User: The target is a restriction endonuclease from a Chloroflexota bacterium: MSAPGPLDLPAVLSALAEQRPVFHSEADFQHALAWAIRERHPNMKVRLEYAVTLDGKRGHVDIRLDDADGPKVVELKYWTRELDLIVDDEEYRLREHGREPLARYDLWRDIARIERLIDDKLVGGGHIVALTNVQGYWNAGRPGTIDEGLRIHEGHVVHGSLSLSPKAKPGTTKGREKPIELRGSYVTRWRPYSQPAEVPGGEFRYLLLDVGAGLRAS

The starting design is an 87-residue minibinder: GEYEKKIARDNALAREVIAMIREAMKTAPPEARKALKELIPLFDRLMASTDKKERGRIKKELFEVAMKLIPDERYVKIVAGVALVAQ

Predicted structure:
């Protein structure tokens, strides 16, 4: 009989990478990560697609769990570029996710949502894990793009009010016009995950952000 | 007014970051310790000022010094805290 220990996502992800260096989809990644969490933390309660209500609106979080500090959520992103490969006699046909500015916006929107869940005391904290083989996420881009302030490249410091550029065409930003208001401040750092192939797109890295762990604007 | 409330919020955050810096300096290697030490007098100057232009200049300097810490994961929370104060 033992209480669950604190979640150690870097250790979980390191072990998972040795067994599953690539996934068929975000859902595949989600289920594999949940399993890996249970293997590393066998007494931890883990639930998938957990229903939440925020401001009267229903939604779901990818993973809800209880660690030593109480209920936490984990939100996942799996962004790929096109790549066909075989790992352990299993074929993977990764498709181009694309739309990187929108993916970046959605990531920060999810972080702000977790901040709201924390503020409403529905959870005690949360994490974002973004796994990708698209190097444009971890490398700095050109200045002046519609998503310059939303970028998640190595070492970027992100806080405050975030939005896609007003220079963007209305069709491009439909459904994403609202600025994202962050209460926390985040430094984006990429960690190695795997390299199942020696070709472009054959390297995976992940971004891990801890929501609710640091100082926050009021 | 609103600016006075922002000063109070920023200064409260600054005091929290200073505490984190002092703790980090106990184990910091020489290069990191230098940047950490530079932040303290800048925070002191910030908290002593009510002038918007002067505070803005100090905030830019705080951010520039904090960016020197980014290569090291140990100081991520300090850098993030400086960014909140400096916004």
């Amino acid at each position: 009989m033992s209480a669950p220990g604190p979640l150690d996502l870097p250790a979980v992800l390191s072990a998972l990478a040795e067994q599953r260096p690539v996934f068929h989809s975000e859902a595949d990644f989600q289920h594999a990560l949940a399993w890996a969490i249970r293997e590393r933390h066998p007494n931890m309660k883990v639930r998938l697609e957990y229903a939440v209500t925020l401001d009267g609106k229903r939604g779901h979080v990818d993973i809800r769990l209880d660690d030593a500090d109480g209920p936490k959520v984990v939100e996942l992103k799996y962004w790929t570029r096109e790549l066909d490969l075989i790992v352990d006699d299993e074929e993977y046909r990764l498709r181009e996710h694309g739309r990187e500015p929108l993916a970046r916006y959605d990531l920060w929107r999810d972080i702000a949502r977790i901040e709201r869940l924390i503020d409403d005391k529905l959870v005690g904290g949360g994490h974002i894990v973004a796994l990708t083989n698209v190097q444009g996420y971890w490398n700095a881009g050109r200045p002046g793009t519609i998503d310059e302030g939303l970028r998640i490249h190595e070492g970027h410091v992100v806080h405050g009010s975030l939005s896609l550029s007003p220079k963007a065409k209305p069709g491009t930003t439909k459904g994403r016009e609202k600025p994202i208001e962050l209460r926390g401040s985040y430094v984006t750092r990429w960690r190695p995950y795997s390299q199942p192939a020696e070709v472009p797109g054959g390297e995976f890295r992940y971004l891990l952000l801890d929501v609710g762990a640091g100082l926050r604007a009021s | 007014g609103e600016y006075e409330k922002k000063i109070a919020r920023d200064n409260a955050l600054a005091r929290e970051v200073i505490a984190m810096i002092r703790e980090a300096m106990k184990t910091a290697p020489p290069e990191a310790r230098k940047a950490l030490k530079e932040l303290i007098p800048l925070f002191d100057r910030l908290m002593a000022s009510t002038d918007k232009k002067e505070r803005g200049r100090i905030k830019k300097e705080l951010f520039e010094v904090a960016m020197k810490l980014i290569p090291d994961e140990r100081y991520v929370k300090i850098v993030a805290g400086v960014a909140l104060v400096a916004q």

How does it sit on the target?

Expert: Its third and fourth helices cover a patch around target Val157, His159, Ser185 and Val187. The loop between them meets target Arg189 and Arg191, while the first helix rests against target Leu215. Throughout, residues numbered above 87 are the target's, and the rest are the binder's. All structures and outcomes here come from a structural model, so they are plausible but untested predictions.

User: What do Val17→Ile and Asp72→Ala do?

Expert: Val17, in the first helix, grazes Leu215, and loop residue Asp72 just reaches Arg189. The variant ranks worse than the start and has no reliable placement. Such marginal contacts do little to explain the loss.

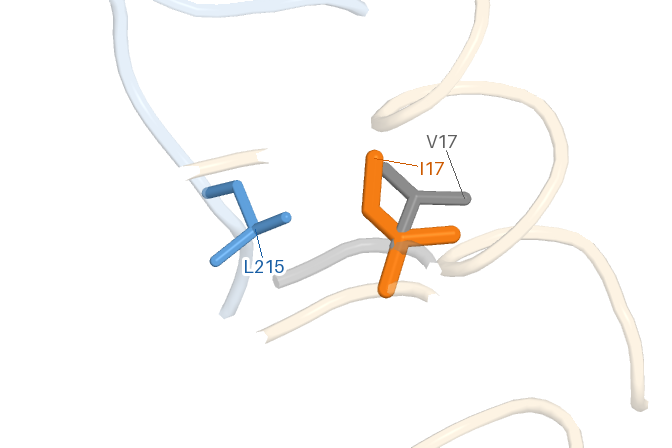
Val17→Ile near target Leu215, with the old side chain gray, the new one orange and the target blue. Only one of the repeated predictions is pictured each time, with dashes for its possible hydrogen bonds; some don't hold up in repeat predictions, and the text doesn't count them.

User: What about Ile70→Glu with Pro71→Asn?

Expert: Ile70, in the third helix, lies against Gly155 and Val187, and both it and Pro71 hydrogen-bond to Arg189 through their backbones. The pair is expected to hurt. The pose becomes uncertain, possibly because a charged glutamate suits the nonpolar patch poorly.

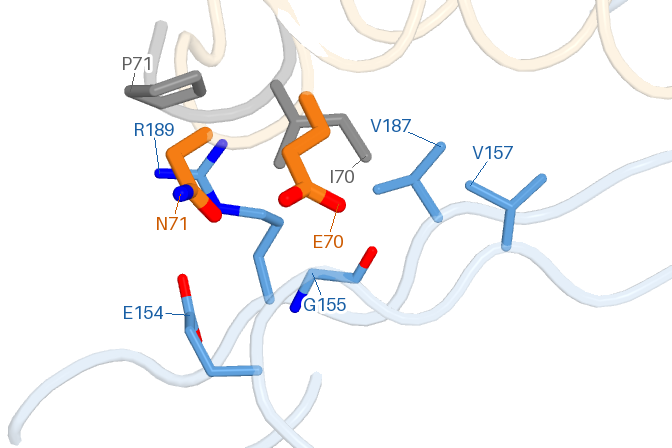
Ile70→Glu and Pro71→Asn overlaid on the earlier pose, near target Gly155, Val187 and Arg189.

User: And Met20→Lys, Glu73→Asp and Lys77→Arg?

Expert: Met20 touches Leu215, Glu73 forms a salt bridge with Arg191, and Lys77 meets Ala213. This variant comes out behind the start in the prediction. Without a dependable pose, the cause is unclear.

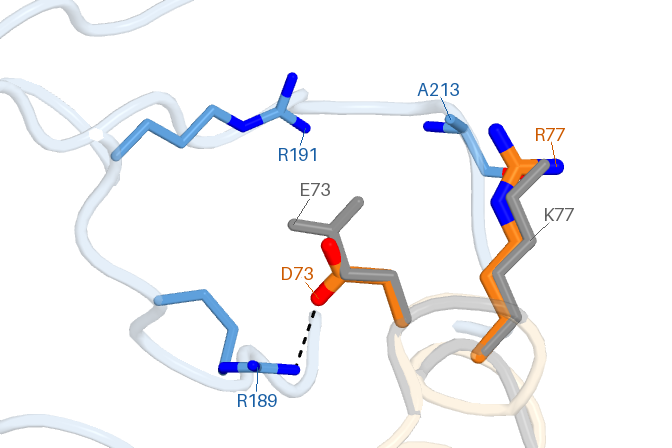
Glu73→Asp and Lys77→Arg with target Arg189, Arg191 and Ala213.

User: How do Pro71→Glu, Glu73→Phe and Gln87→Ile fare?

Expert: Pro71's backbone bonds to Arg189, Glu73 pairs with Arg191, and the terminal Gln87 leans on His159. The result is a predicted loss, with no trustworthy placement. Removing the salt bridge may contribute.

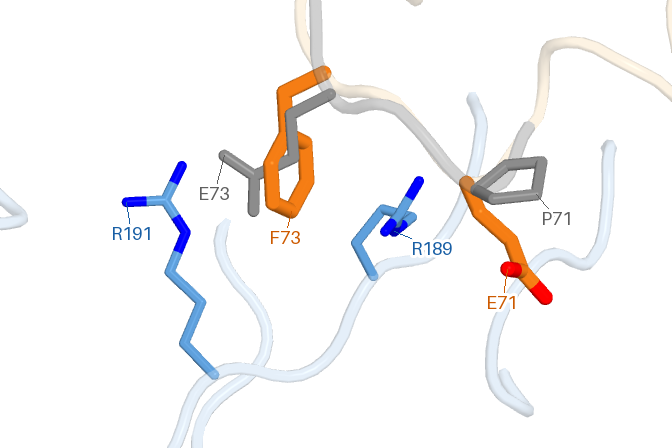
Glu73→Phe and Pro71→Glu overlaid on the earlier pose, beside target Arg189 and Arg191.

User: What if Glu73→Phe comes with Ala83→Met?

Expert: Besides Arg191's acidic partner, this replaces a small fourth-helix residue lying against His159. The variant is less likely to bind, by the model, and its position is unresolved. Lost charge pairing or crowding at His159 could be responsible.

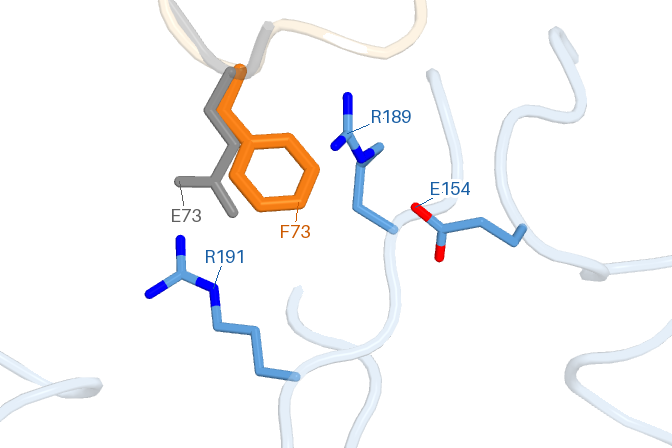
Glu73→Phe overlaid on the earlier pose, near target Glu154, Arg189 and Arg191.

User: What happens with Leu13→Ser, Ile70→Lys and Ala83→Arg?

Expert: Leu13 contacts Leu215, Ile70 covers Gly155 and Val187, and Ala83 meets His159. The variant ranks worse, so the start remains the current lead. No clear pose emerges, perhaps because polar or charged groups replace nonpolar contacts across the interface.

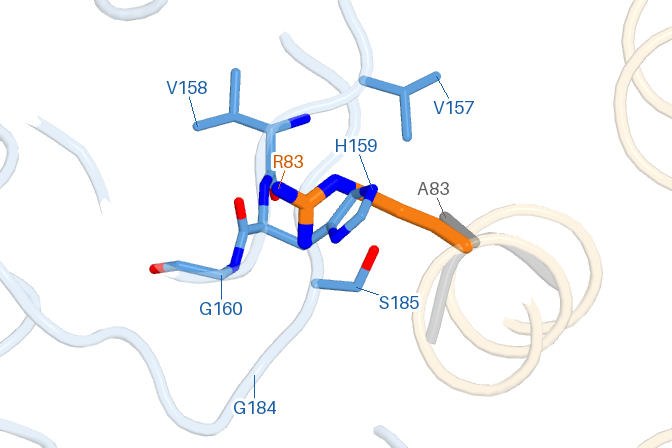
Ala83→Arg overlaid on the earlier pose, near target Val157, His159 and Ser185.

User: How about Met20→Leu, Ile70→Leu and Val76→Asp?

Expert: Met20 rests on Leu215, Ile70 on Gly155 and Val187, and Val76, in the fourth helix, on Val187. Together the substitutions bring a large predicted gain, and this becomes the current lead.

Asp76 keeps the Val187 contact and adds a salt bridge to Arg189, against which Glu73 now also settles. Leu70 lies on Gly155 and Val157, retaining its backbone bond to Arg189. Leu20 has no lasting target contact, Leu13 eases off Leu215, and Pro71 loses its bond. The new charge pair is a likely reason for the gain, though no variant isolates it.

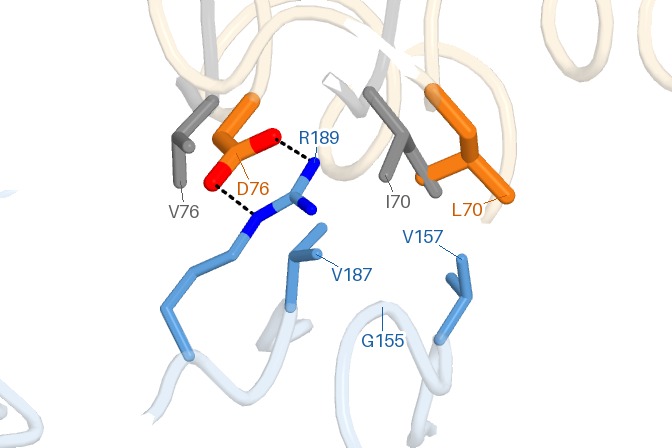
Ile70→Leu and Val76→Asp with target Gly155, Val157, Val187 and Arg189.

User: From there, what do Asp72→Ser and Asp76→Glu do?

Expert: Asp72 only brushes Arg189, while Asp76 pairs with it and touches Val187. The variant comes out far behind in the prediction. Yet Glu76 keeps the salt bridge and Ser72 adds a backbone bond to Arg189, so the contacts don't explain it. Glutamate's extra length or the missing charge at 72 might matter.

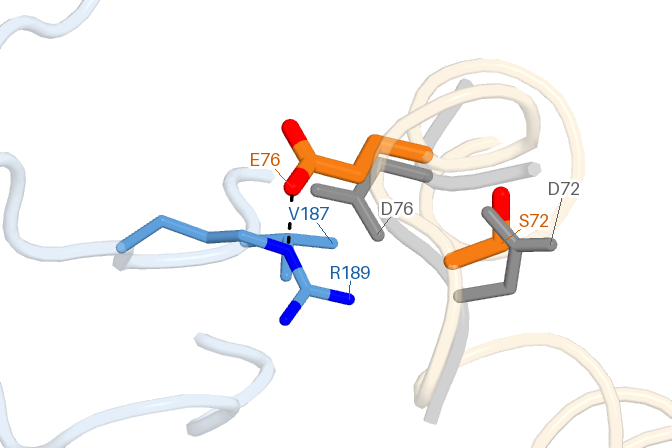
Asp76→Glu and Asp72→Ser with target Val187 and Arg189.

User: And Glu2→Ala, Met25→Leu and Pro71→Glu?

Expert: None of these residues, in the first helix or the loop, steadily touches the target in the current lead. The ranking is essentially unchanged, and the substitutions are not kept. The replacements also stay clear, suggesting tolerant positions, although Leu70 picks up Val187.

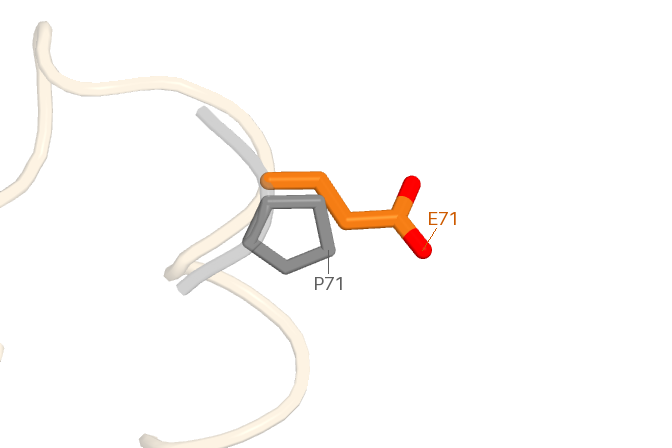
Pro71→Glu, with no target residue near enough to draw.

User: What about Glu16→Lys with Ala80→Leu?

Expert: Glu16, in the first helix, lies along Leu215. Ala80, in the fourth, sits against Ser185 and bonds to it through the backbone. The predicted loss is large. Lys16 still meets Leu215, and Leu80 extends to Tyr186 and Val187, but binder Val79 loses Val187. Leucine may displace the helix, or the charge reversal may be unfavorable on this arginine-rich surface.

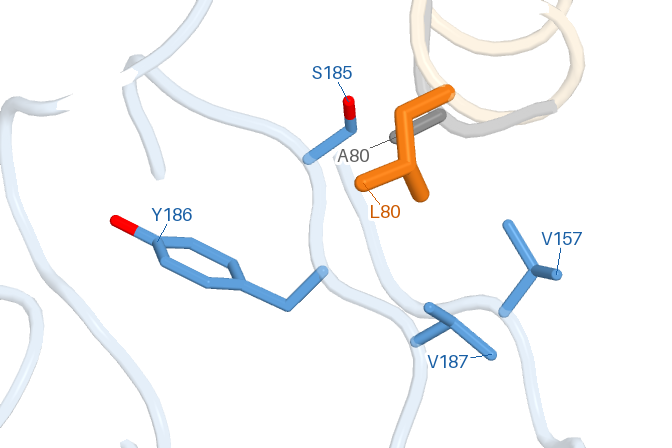
Ala80→Leu among target Val157, Ser185, Tyr186 and Val187.

User: How do Glu16→Leu, Asp72→Glu and Gln87→Tyr compare?

Expert: Glu16 contacts Leu215, Asp72 skims Arg189, and Gln87 in the current lead hydrogen-bonds to His159 and the Gly160 backbone. This variant ranks far worse. Leu16 and Glu72 keep similar contacts, whereas Tyr87 merely rests on His159. Losing glutamine's hydrogen bonds is a plausible cause, as is losing the charge at 16.

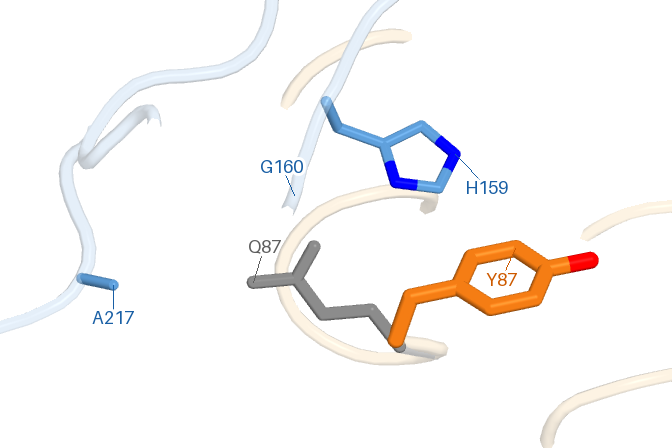
Gln87→Tyr with target His159, Gly160 and Ala217.

User: What of Arg9→Leu, Leu13→Asp and Glu73→Asp?

Expert: Arg9 grazes Ser218, Leu13 lightly meets Leu215 and Arg216, and Glu73 lies against Arg189. The combination is expected to hurt. Asp13 and Asp73 keep comparable contacts, but Leu9 has no steady one, and binder Leu84 loses Ser185. Aspartate at 13 may unsettle the first helix, since it favors helices much less than leucine does.

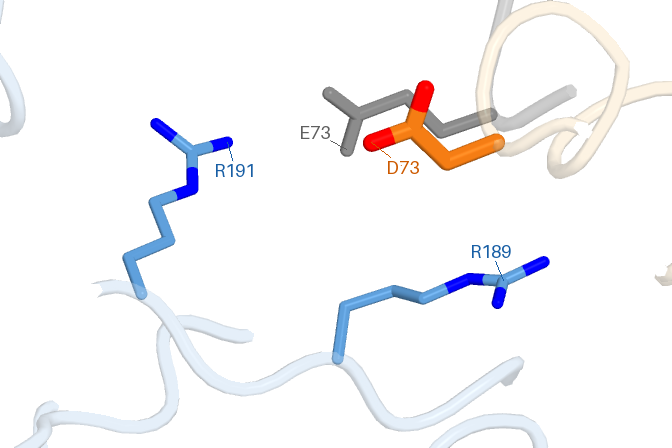
Glu73→Asp beside target Arg189 and Arg191.

User: What do Met67→Gln and Ala80→Asn do?

Expert: Met67, in the third helix, covers Val157, and Ala80 sits on Ser185. The variant comes out ahead in the prediction and becomes the current lead. Asn80 nestles against Ser185 and Tyr186, hydrogen-bonding to their backbones and to the serine side chain. Gln67 leaves Val157, while binder Phe63 settles onto it and Leu70 gains Val187. The benefit could come from asparagine satisfying exposed backbone groups, from the repacking, or both.

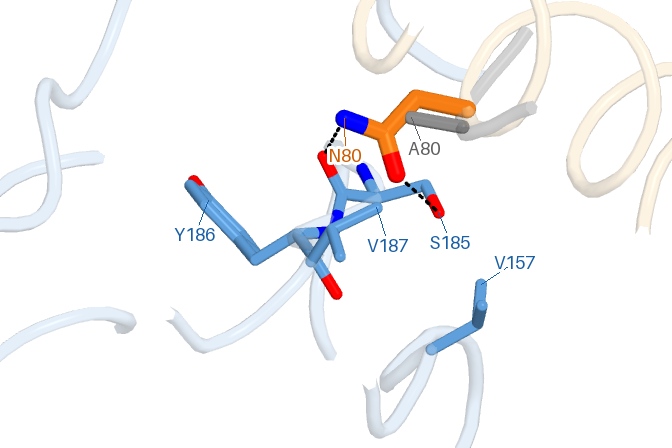
Ala80→Asn with target Val157, Ser185, Tyr186 and Val187.

User: And Lys37→Glu, Phe63→Glu and Asn80→Ala?

Expert: Lys37, in the second helix, has no stable target contact, Phe63 touches Val157, and Asn80 bonds to Ser185 and Tyr186. The variant ranks about level, so the current lead stays. Neither glutamate engages the target, Ala80 holds only Ser185, and some neighboring packing is lost, while Gln87 gains packing against His159. The contacts don't explain the tie, which cautions against crediting Asn80 alone for the earlier gain.

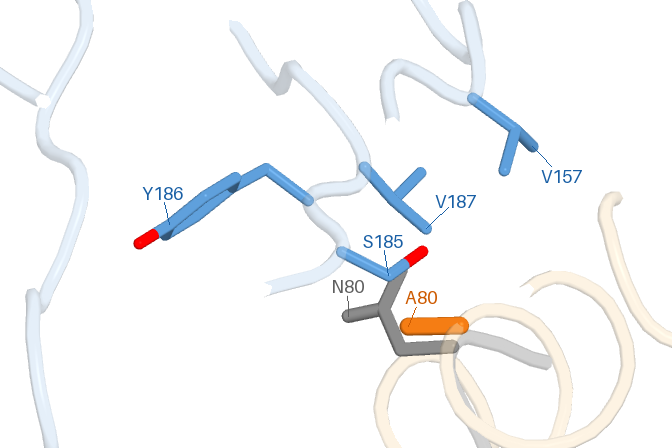
Asn80→Ala with target Val157, Ser185, Tyr186 and Val187.

User: How about Ala35→Val with Lys77→Pro?

Expert: Neither Ala35, in the second helix, nor Lys77, early in the fourth, consistently touches the target now. By the model, this variant is more likely to bind, and it becomes the current lead. The new residues make no steady contact either, so the effect may be indirect. Proline could stiffen the start of its helix, or valine could improve internal packing.

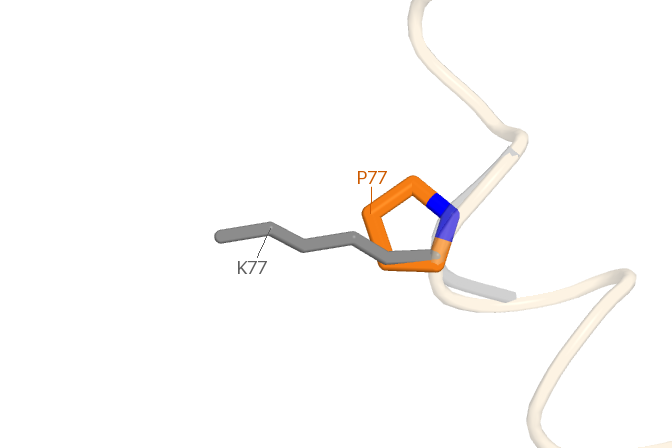
Lys77→Pro, with no target residue near enough to draw.

User: What happens with Leu70→Gly and Leu84→Tyr?

Expert: Leu70 covers Val157 and Val187 and bonds to Arg189 through its backbone. Leu84, in the fourth helix, fits among Gly184, Ser185, Leu215 and Arg216. The result is a large predicted loss, with no reliable pose. Glycine removes a nonpolar side chain and may loosen the helix, while tyrosine may be too bulky for its niche.

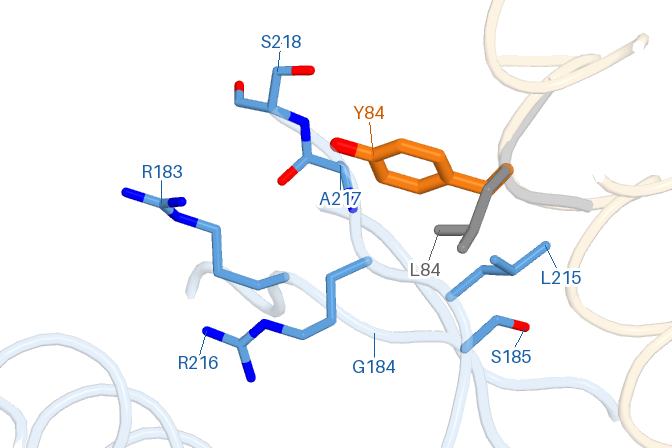
Leu84→Tyr overlaid on the earlier pose, among target Gly184, Ser185, Leu215 and Arg216.

User: Which design ranks best overall?

Expert: The one carrying Met20→Leu, Ala35→Val, Met67→Gln, Ile70→Leu, Val76→Asp, Lys77→Pro and Ala80→Asn. It ranks far better than the start and has a confidently predicted interface.

Its sequence is: GEYEKKIARDNALAREVIALIREAMKTAPPEARKVLKELIPLFDRLMASTDKKERGRIKKELFEVAQKLLPDERYDPIVNGVALVAQ

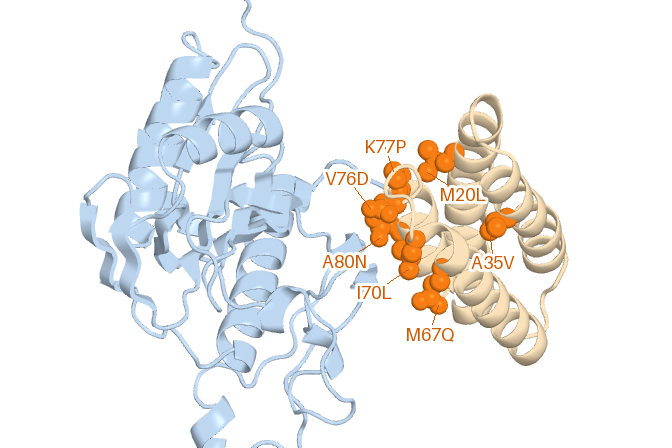
The whole final complex, with the target pale blue, the binder pale orange and side chains that differ from the start as orange spheres.

User: What does this target want from a binder?

Expert: The predictions favor nonpolar cover for target Val157 and Val187, centered on binder Leu70 and supported by Val79 and the apparently replaceable Phe63. Leu84 fills the niche by target Leu215, and a small Ala83 sits against His159. Around these, they favor Asp76 paired with target Arg189, Glu73 alongside it, and Gln87 bonding to target His159 and Gly160. At binder position 80, asparagine or alanine appears to suit target Ser185. Val35 and Pro77 are favored together, despite lying off the interface.

They disfavor variants with charge or glycine at 70, bulky replacements at 80, 83, 84 or 87, glutamate at 76, or changes to the acidic Glu16, Asp72 and Glu73. Every variant combines substitutions, so each single-position preference remains an inference.